Side-chain preferences of a nanobody against an Lrp/AsnC family regulator

This site on an Lrp/AsnC family transcriptional regulator poses a mixed chemical problem. An exposed strand offers backbone hydrogen bonds and nonpolar side chains, while the helical surface beside it carries both positive and negative charges. The binder, a 124-residue nanobody, has to accommodate all of these with its three binding loops, CDR1 to CDR3.

Target sequence: MRLAYVLINCDIGKETAVLEELRRTQGVVEAHLLYGVYDVIAKVVGSSDEELRTIVVERIRRIPGVRHTLTMPVVE

Starting nanobody: EVQLVESGGGLVQPGGSLRLSCAASGFLFSIYAMSWVRQAPGKGLEWVAVIDDGGSLTDYVDSVKGRFTISRDNAKKSLYLQMNSLRAEDTAVYYCARVVVDLRYGPGLIFDVRGQGTLVTVSS

Backbone model:
């Protein structure tokens, strides 16, 4: 089982909509609003690094209102 | 096994330019945010630059902004640092690093350095 934390910047005013979509996204197990440079953090779980990439690239980045993401895999 | 191999360092005069490269293998490069860190003689590690896993978001330590450009090529599994307008204080061994979380050491992010680094010497 592979974990990653993903930091997410959103279009202005889309933070809540992105958060709601993240919580419906397969592979996203937690999502929370942040105060600071990034708007949302998501905890992502997959069976492999390839599945983590699929979740980030093909699911999270495709959510309307997501501008940028930064992926930090958990190594231990 | 995870490998990061730095190259491109050398001796340059102040105001000169160098381009550093980092060849990655043994892991899925395209899912990792990457960073350059450096170590001046007798000093600790200093963060220099970061780039996100997709290559669209970059940030730099203030002392190199406008002079250094971090980039990546996910197809070639390579990370780069273009260094322009070099100064004596840029003299250091430069390392590429993965940006990761290691829960054994707490909830913070870690610069995961694996290579020998590449020496940049800026001297008149």
């Amino acid at each position: 089982m592979r974990l990653a934390y993903v930091l997410i910047n959103c279009d202005i005013g889309k933070e809540t909509a992105v958060l709601e979509e993240l919580r419906r996204t397969q592979g996203v197990v937690e999502a929370h609003l942040l105060y600071g440079v990034y708007d949302v953090i998501a905890k992502v779980v997959g069976s492999s690094d390839e599945e983590l990439r699929t979740i980030v690239v093909e699911r999270i980045r495709r959510i309307p209102g997501v501008r940028h993401t930064l992926t930090m895999p958990v190594v231990e | 096994e995870v490998q990061l191999v730095e190259s491109g360092g050398g001796l340059v005069q102040p105001g000169g330019s160098l381009r550093l490269s980092c060849a990655a293998s043994g892991f899925l490069f395209s899912i990792y945010a990457m960073s350059w860190v450096r170590q001046a003689p007798g000093k600790g590690l200093e963060w220099v630059a970061v780039i996100d896993d997709g290559g669209s978001l970059t940030d730099y330590v203030d002392s190199v902004k406008g002079r250094f450009t971090i980039s990546r090529d996910n197809a070639k599994k390579s990370l780069y640092l273009q260094m322009n307008s070099l100064r004596a204080e840029d003299t250091a061994v430069y390392y590429c690093a993965r940006v990761v979380v290691d829960l054994r050491y707490g909830p913070g992010l870690i610069f995961d350095v694996r290579g020998q680094g590449t020496l940049v010497t800026v001297s008149s």

All structures and effects on binding described here are computed, not measured. Numbering runs sequentially along each chain and follows no antibody convention. Each variant is made from the running best, initially the starting nanobody, and is compared with it. All mutations are in the binder.

1. L109V shortens a CDR3 leucine that rests against target Met72. The takeaway is that predicted binding improves greatly, and the variant becomes the running best. Val109 keeps the Met72 contact, binder Val101 now also reaches Met72, and binder Asp52 gains a salt bridge to target Arg61. Less bulk here may let the loops settle more closely onto the target.

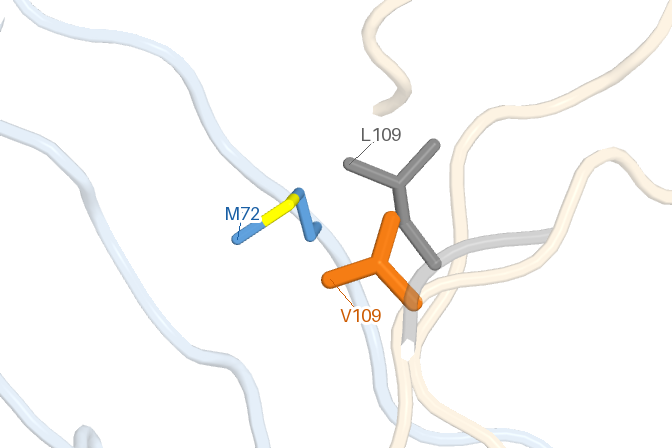
L109V beside target Met72, with the old side chain in gray, the new one in orange and the target in blue. Dashes in these pictures mark polar contacts in a single prediction; the text follows the consensus of the predictions, so the two can differ.

2. D53E lengthens a CDR2 aspartate that forms a salt bridge with target Arg61 and hydrogen bonds to both the backbone and side chain of target Thr71. The variant is predicted to be a much worse binder. Glu53 keeps these interactions and also touches target Leu70, so the contacts do not explain the loss. The longer side chain may reach the same partners only under strain.

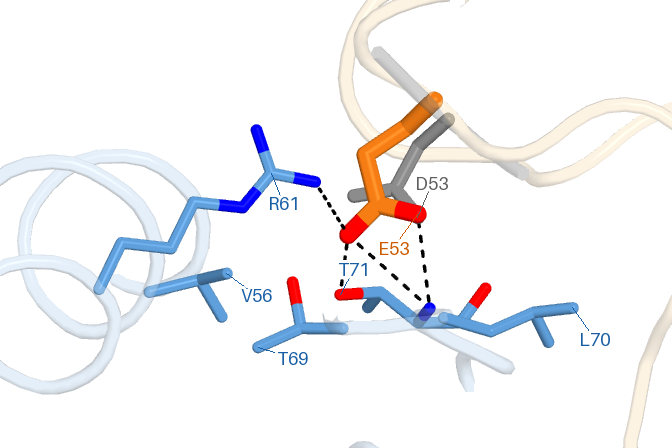
D53E with target Arg61, Leu70 and Thr71.

3. R98K exchanges one positive residue for another in CDR3, where Arg98 only grazes target Val75. The predicted effect is much weaker binding. No reliable bound arrangement emerges for the variant. So slight a contact cannot account for this, and the arginine may instead support the loop's shape in a way that charge alone does not.

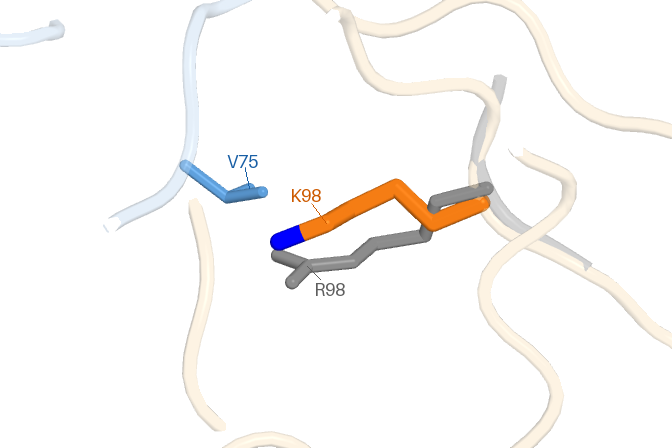
R98K near target Val75, with the variant overlaid on the earlier design's pose.

4. I31E puts a carboxylate in CDR1, where Ile31 lies against target Leu52, Arg53 and Thr71. Taken on its own, the mutation is predicted to disfavor binding strongly. The nanobody can no longer be placed on the target with confidence. Burying a charge in this partly nonpolar patch probably costs more than the nearby Arg53 can repay.

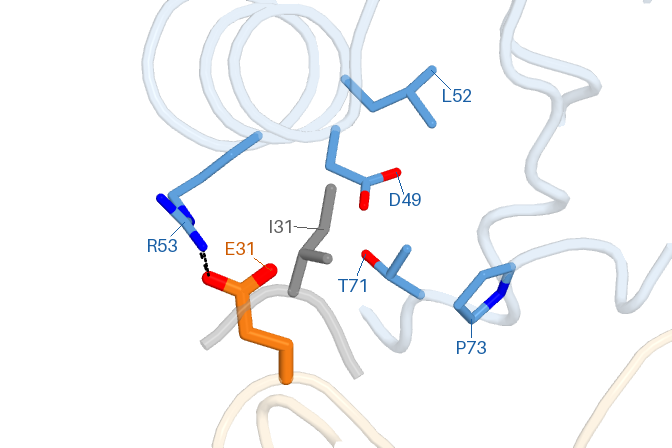
I31E among target Asp49, Leu52, Arg53, Thr71 and Pro73.

5. A33M enlarges a CDR1 alanine that touches target Leu70 and pairs its backbone with that of target Thr71. As modelled, the mutation sharply decreases binding. Met33 still touches Leu70, but the backbone hydrogen bond is gone. Binder Ile31 shifts from Thr71 toward target Asp49 and Pro73, binder Asp52 loses its salt bridge, and binder Leu57 leaves target Tyr38. The long side chain plausibly wedges the backbones apart.

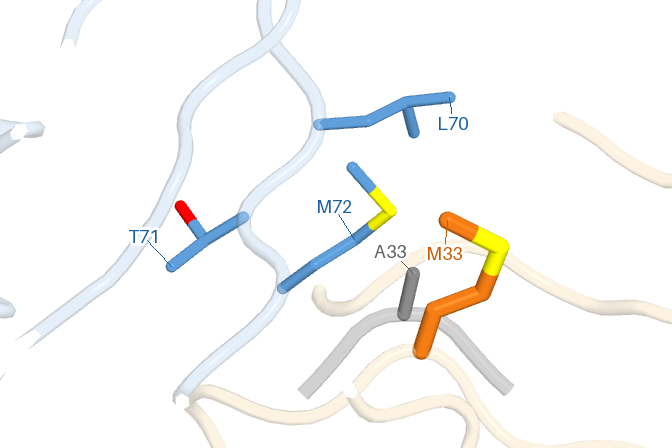
A33M beside target Leu70, Thr71 and Met72.

6. R98N replaces the CDR3 arginine at the fringe of target Val75 with a short, neutral amide. Here, predicted binding deteriorates badly. As with lysine, the bound arrangement is uncertain, which fits a structural role for the arginine's long reach and guanidinium group without proving one.

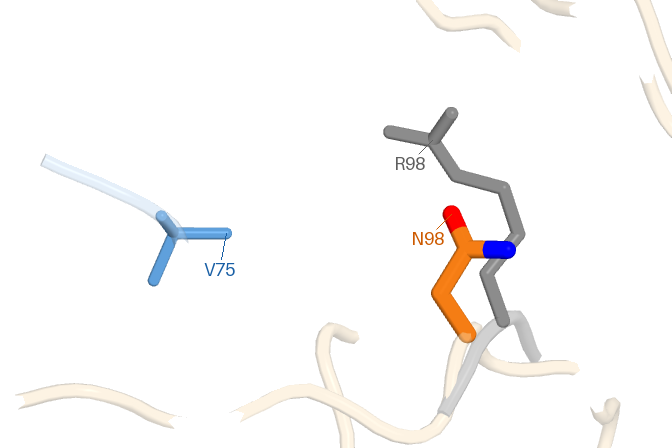
R98N near target Val75.

7. V99I adds a carbon to a CDR3 valine in contact with target Met72. This is probably a neutral change for predicted binding, and the running best keeps valine. Ile99 meets the same methionine and finds no new partner, suggesting that the extra carbon has room but little to do.

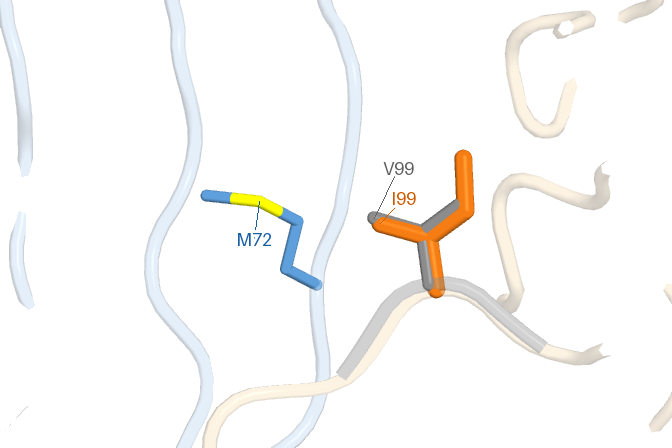
V99I beside target Met72.

8. D52I makes a CDR2 position nonpolar, replacing an aspartate that pairs with target Arg61 and touches target Leu70. Binding is expected to get weaker. Ile52 retains only the Leu70 contact, while binder Leu57 loses target Tyr38 and binder Val101 loses target Met72. Beyond the missing salt bridge, these wider changes suggest that a bulky, branched side chain disturbs how the loops sit.

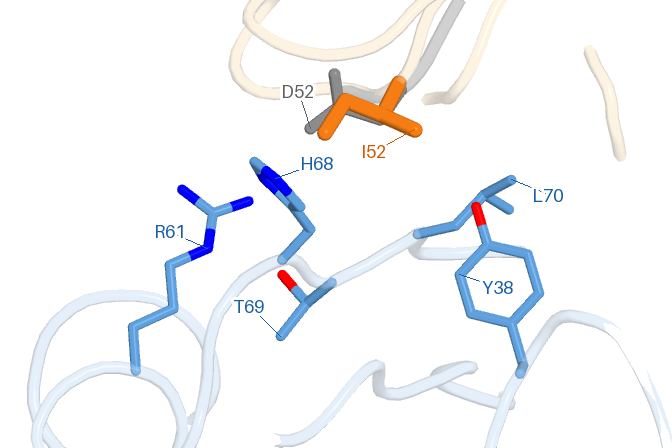
D52I with target Tyr38, Arg61, His68 and Leu70.

9. D53Y places an aromatic ring where the CDR2 aspartate links target Arg61 and Thr71. By itself, it appears in the prediction to disfavor binding heavily. No dependable complex is obtained. Tyrosine lacks the negative charge and is probably too large for this polar niche.

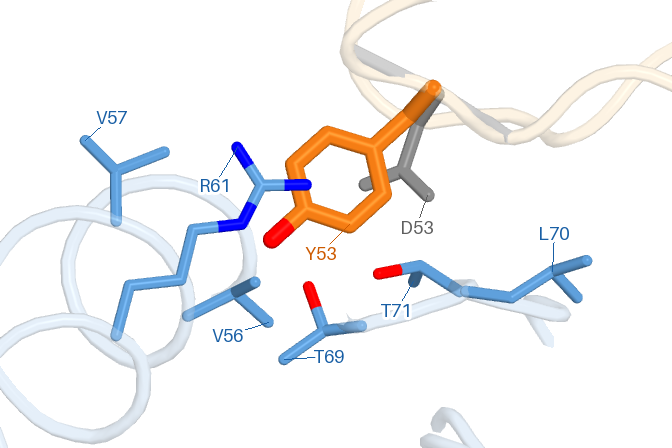
D53Y overlaid on the earlier design's pose, near target Val56, Arg61 and Thr71.

10. D53H substitutes a smaller ring for the same partner of target Arg61 and Thr71. According to the calculation, predicted binding decreases steeply. The nanobody's placement is again unresolved. Together with glutamate and tyrosine, histidine suggests that this position needs both the charge and the short reach of aspartate.

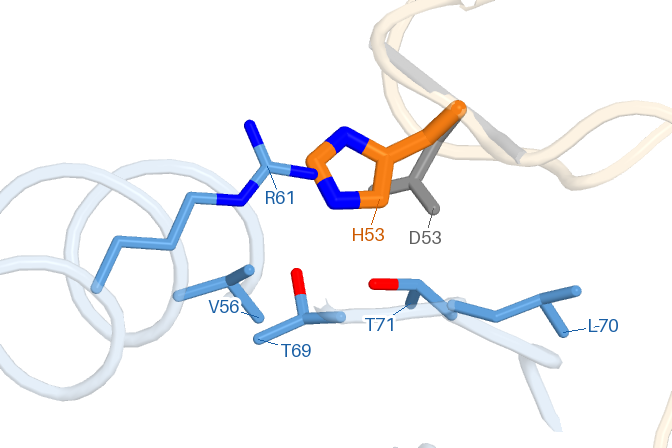
D53H overlaid on the earlier design's pose, near target Arg61, Thr69 and Thr71.

11. I31L moves the branch point of the CDR1 side chain that contacts target Leu52, Arg53 and Thr71. The upshot is that predicted binding improves, and I31L joins L109V in the running best. Leu31 keeps those partners and adds target Asp49 and Pro73. Because size and nonpolar character are essentially unchanged, a better match of shape is the likely cause.

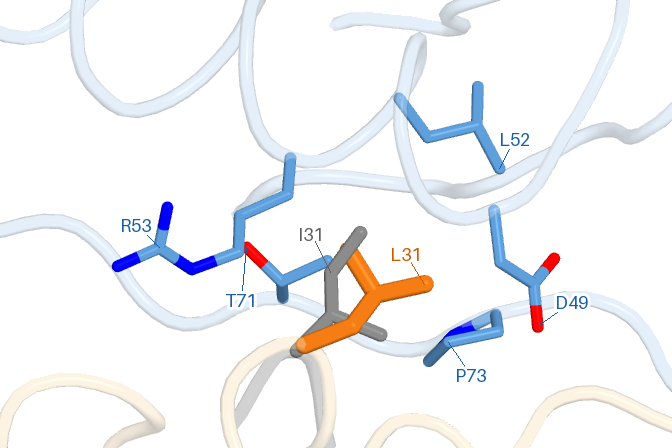
I31L among target Asp49, Leu52, Arg53, Thr71 and Pro73.

12. S30E introduces a negative charge at a CDR1 serine that hydrogen bonds to target Arg53. The variant is predicted to bind about as well, and is not carried forward. Glu30 lies against Arg53 with neither the hydrogen bond nor a salt bridge. Opposite charges need not pair just because they are close, and packing may simply offset the lost bond.

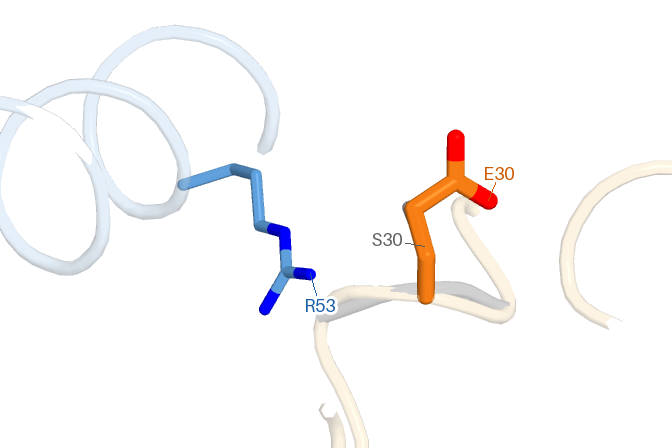
S30E beside target Arg53.

13. Y32F removes the hydroxyl from a CDR1 tyrosine that leans on target Pro73. Binding is expected to be neither stronger nor weaker, and tyrosine stays. Phe32 preserves the proline contact, so the ring seems to be the working part of this residue.

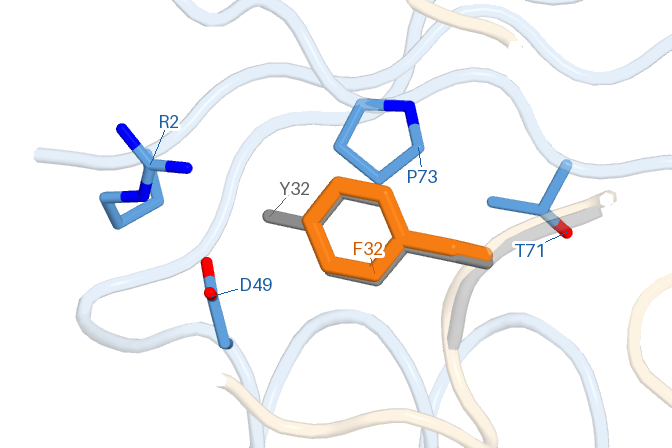
Y32F with target Arg2, Asp49, Thr71 and Pro73.

14. D102N neutralizes a CDR3 aspartate that sits against target Val75. In isolation, the mutation is computed to be neutral for binding, and it is not kept. Asn102 only brushes target Val75 and Glu76, which suggests that charge matters little at this edge of the interface.

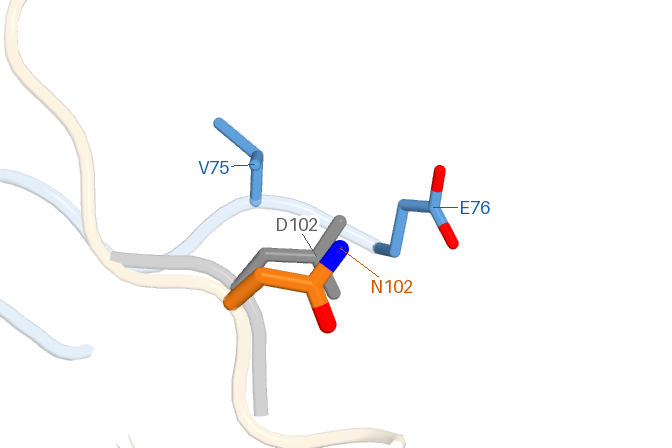
D102N near target Val75 and Glu76.

15. D52S puts a small hydroxyl side chain in place of the CDR2 aspartate that bridges to target Arg61 and contacts target Leu70. In the structural model, binding increases, and the running best becomes I31L/D52S/L109V. Ser52 keeps the Leu70 contact and gives up the salt bridge, so the contacts alone do not explain the gain. With binder Asp53 already engaging Arg61, a second carboxylate may cost more to bury than it returns, and serine removes it without isoleucine's bulk.

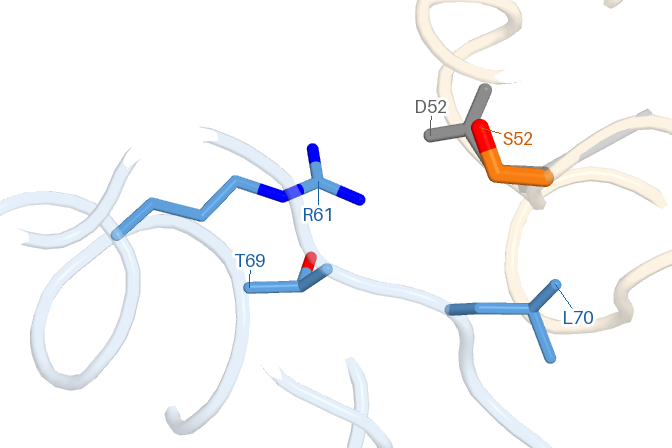
D52S with target Arg61, Thr69 and Leu70.

16. S30T adds a methyl group to the CDR1 serine whose hydrogen-bond partner is target Arg53. Predicted binding holds steady, and serine is retained. Thr30 makes the same bond, and its methyl group apparently neither helps nor obstructs.

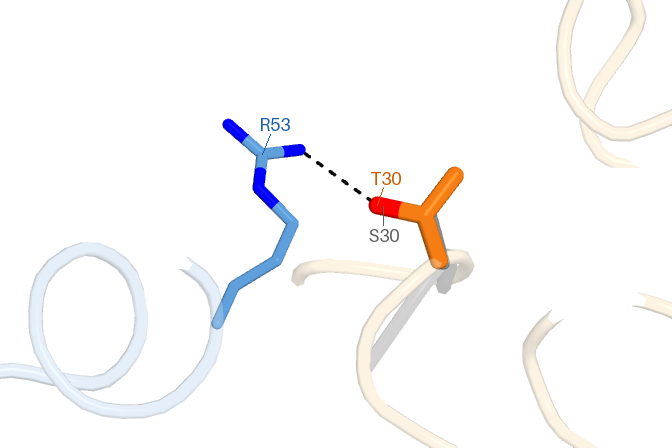
S30T beside target Arg53.

17. D102I installs a nonpolar side chain at the CDR3 aspartate, which in the running best makes only glancing contact with target Val75. The change is predicted to be neutral for binding and is set aside. Ile102 rests against target Glu76 instead. Acid, amide and hydrocarbon all fare alike here, as expected of a peripheral position.

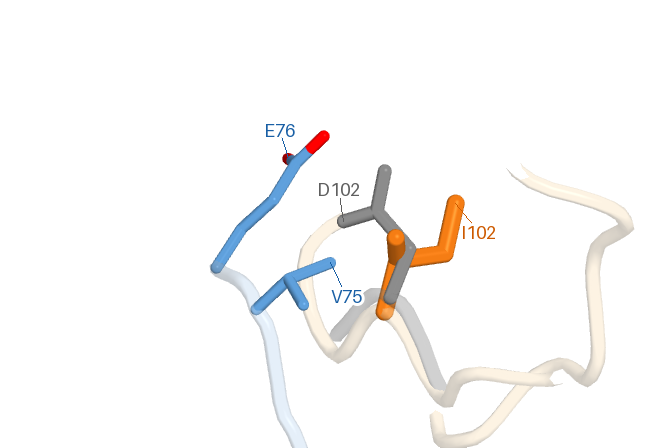
D102I near target Val75 and Glu76.

18. L57Y swaps in an aromatic ring for a CDR2 leucine that contacts target Tyr38 and His68. The expected effect on binding is negligible, so leucine remains. Tyr57 touches both residues, while binder Ser56 loses its hydrogen bond to His68. Either that bond contributes little or the larger ring makes up for it.

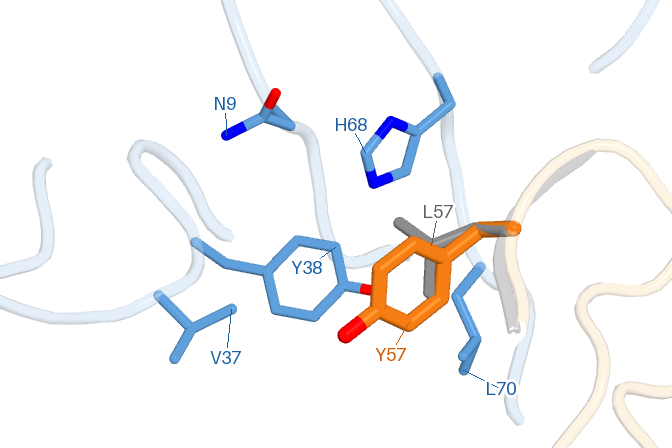
L57Y with target Asn9, Tyr38, His68 and Leu70.

19. V109N places a polar amide where the CDR3 valine meets target Met72. Taken alone, it appears to leave predicted binding unchanged, and the running best keeps valine. Asn109 still contacts the methionine. Both valine and asparagine are smaller than leucine, so modest volume may matter more here than nonpolar character.

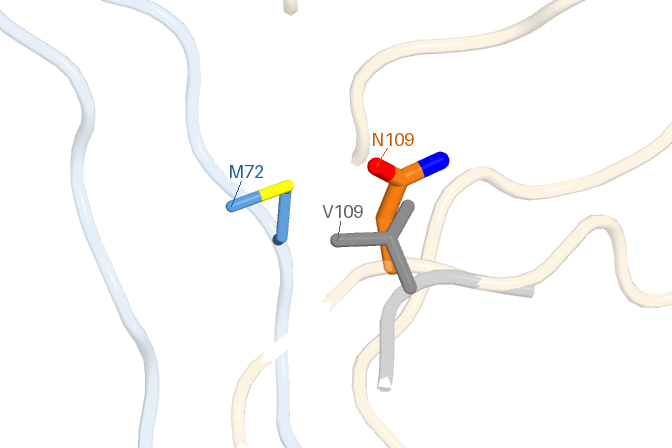
V109N beside target Met72.

The best design of the series is I31L/D52S/L109V, from variant 15. It is predicted to bind far better than the starting nanobody, and its interface is modelled with confidence.

Final sequence: EVQLVESGGGLVQPGGSLRLSCAASGFLFSLYAMSWVRQAPGKGLEWVAVISDGGSLTDYVDSVKGRFTISRDNAKKSLYLQMNSLRAEDTAVYYCARVVVDLRYGPGVIFDVRGQGTLVTVSS

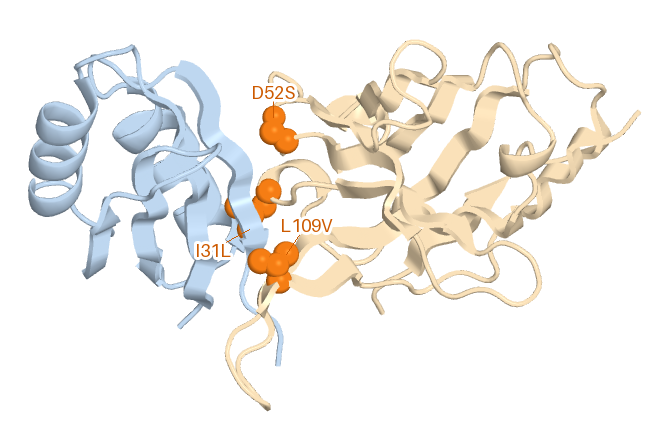
The whole final complex, with the target in pale blue, the binder in pale orange and the side chains of I31L/D52S/L109V as orange spheres.

The predictions favor a binder that follows the target's backbone from Leu70 to Val75 closely. Binder Ala33 pairs with the backbone of target Thr71, and binder Val101 with those of target Pro73 and Val75. Nonpolar side chains surround these bonds: leucine is preferred at binder position 31, either tested aromatic ring serves at 32, and valine or isoleucine at 99 covers target Met72. The main polar anchor is binder Asp53, which engages target Arg61 and Thr71 and does best with a small, neutral serine beside it at 52. Binder position 109 favors a compact residue, and Arg98 is worth preserving despite its minimal contact.

Binder positions 30, 57 and 102 accept the tested substitutions without predicted gain. The changes to avoid are a negative charge at 31, added bulk at 33, 52 or 109, and replacement of Asp53 or Arg98, even by a residue of the same charge.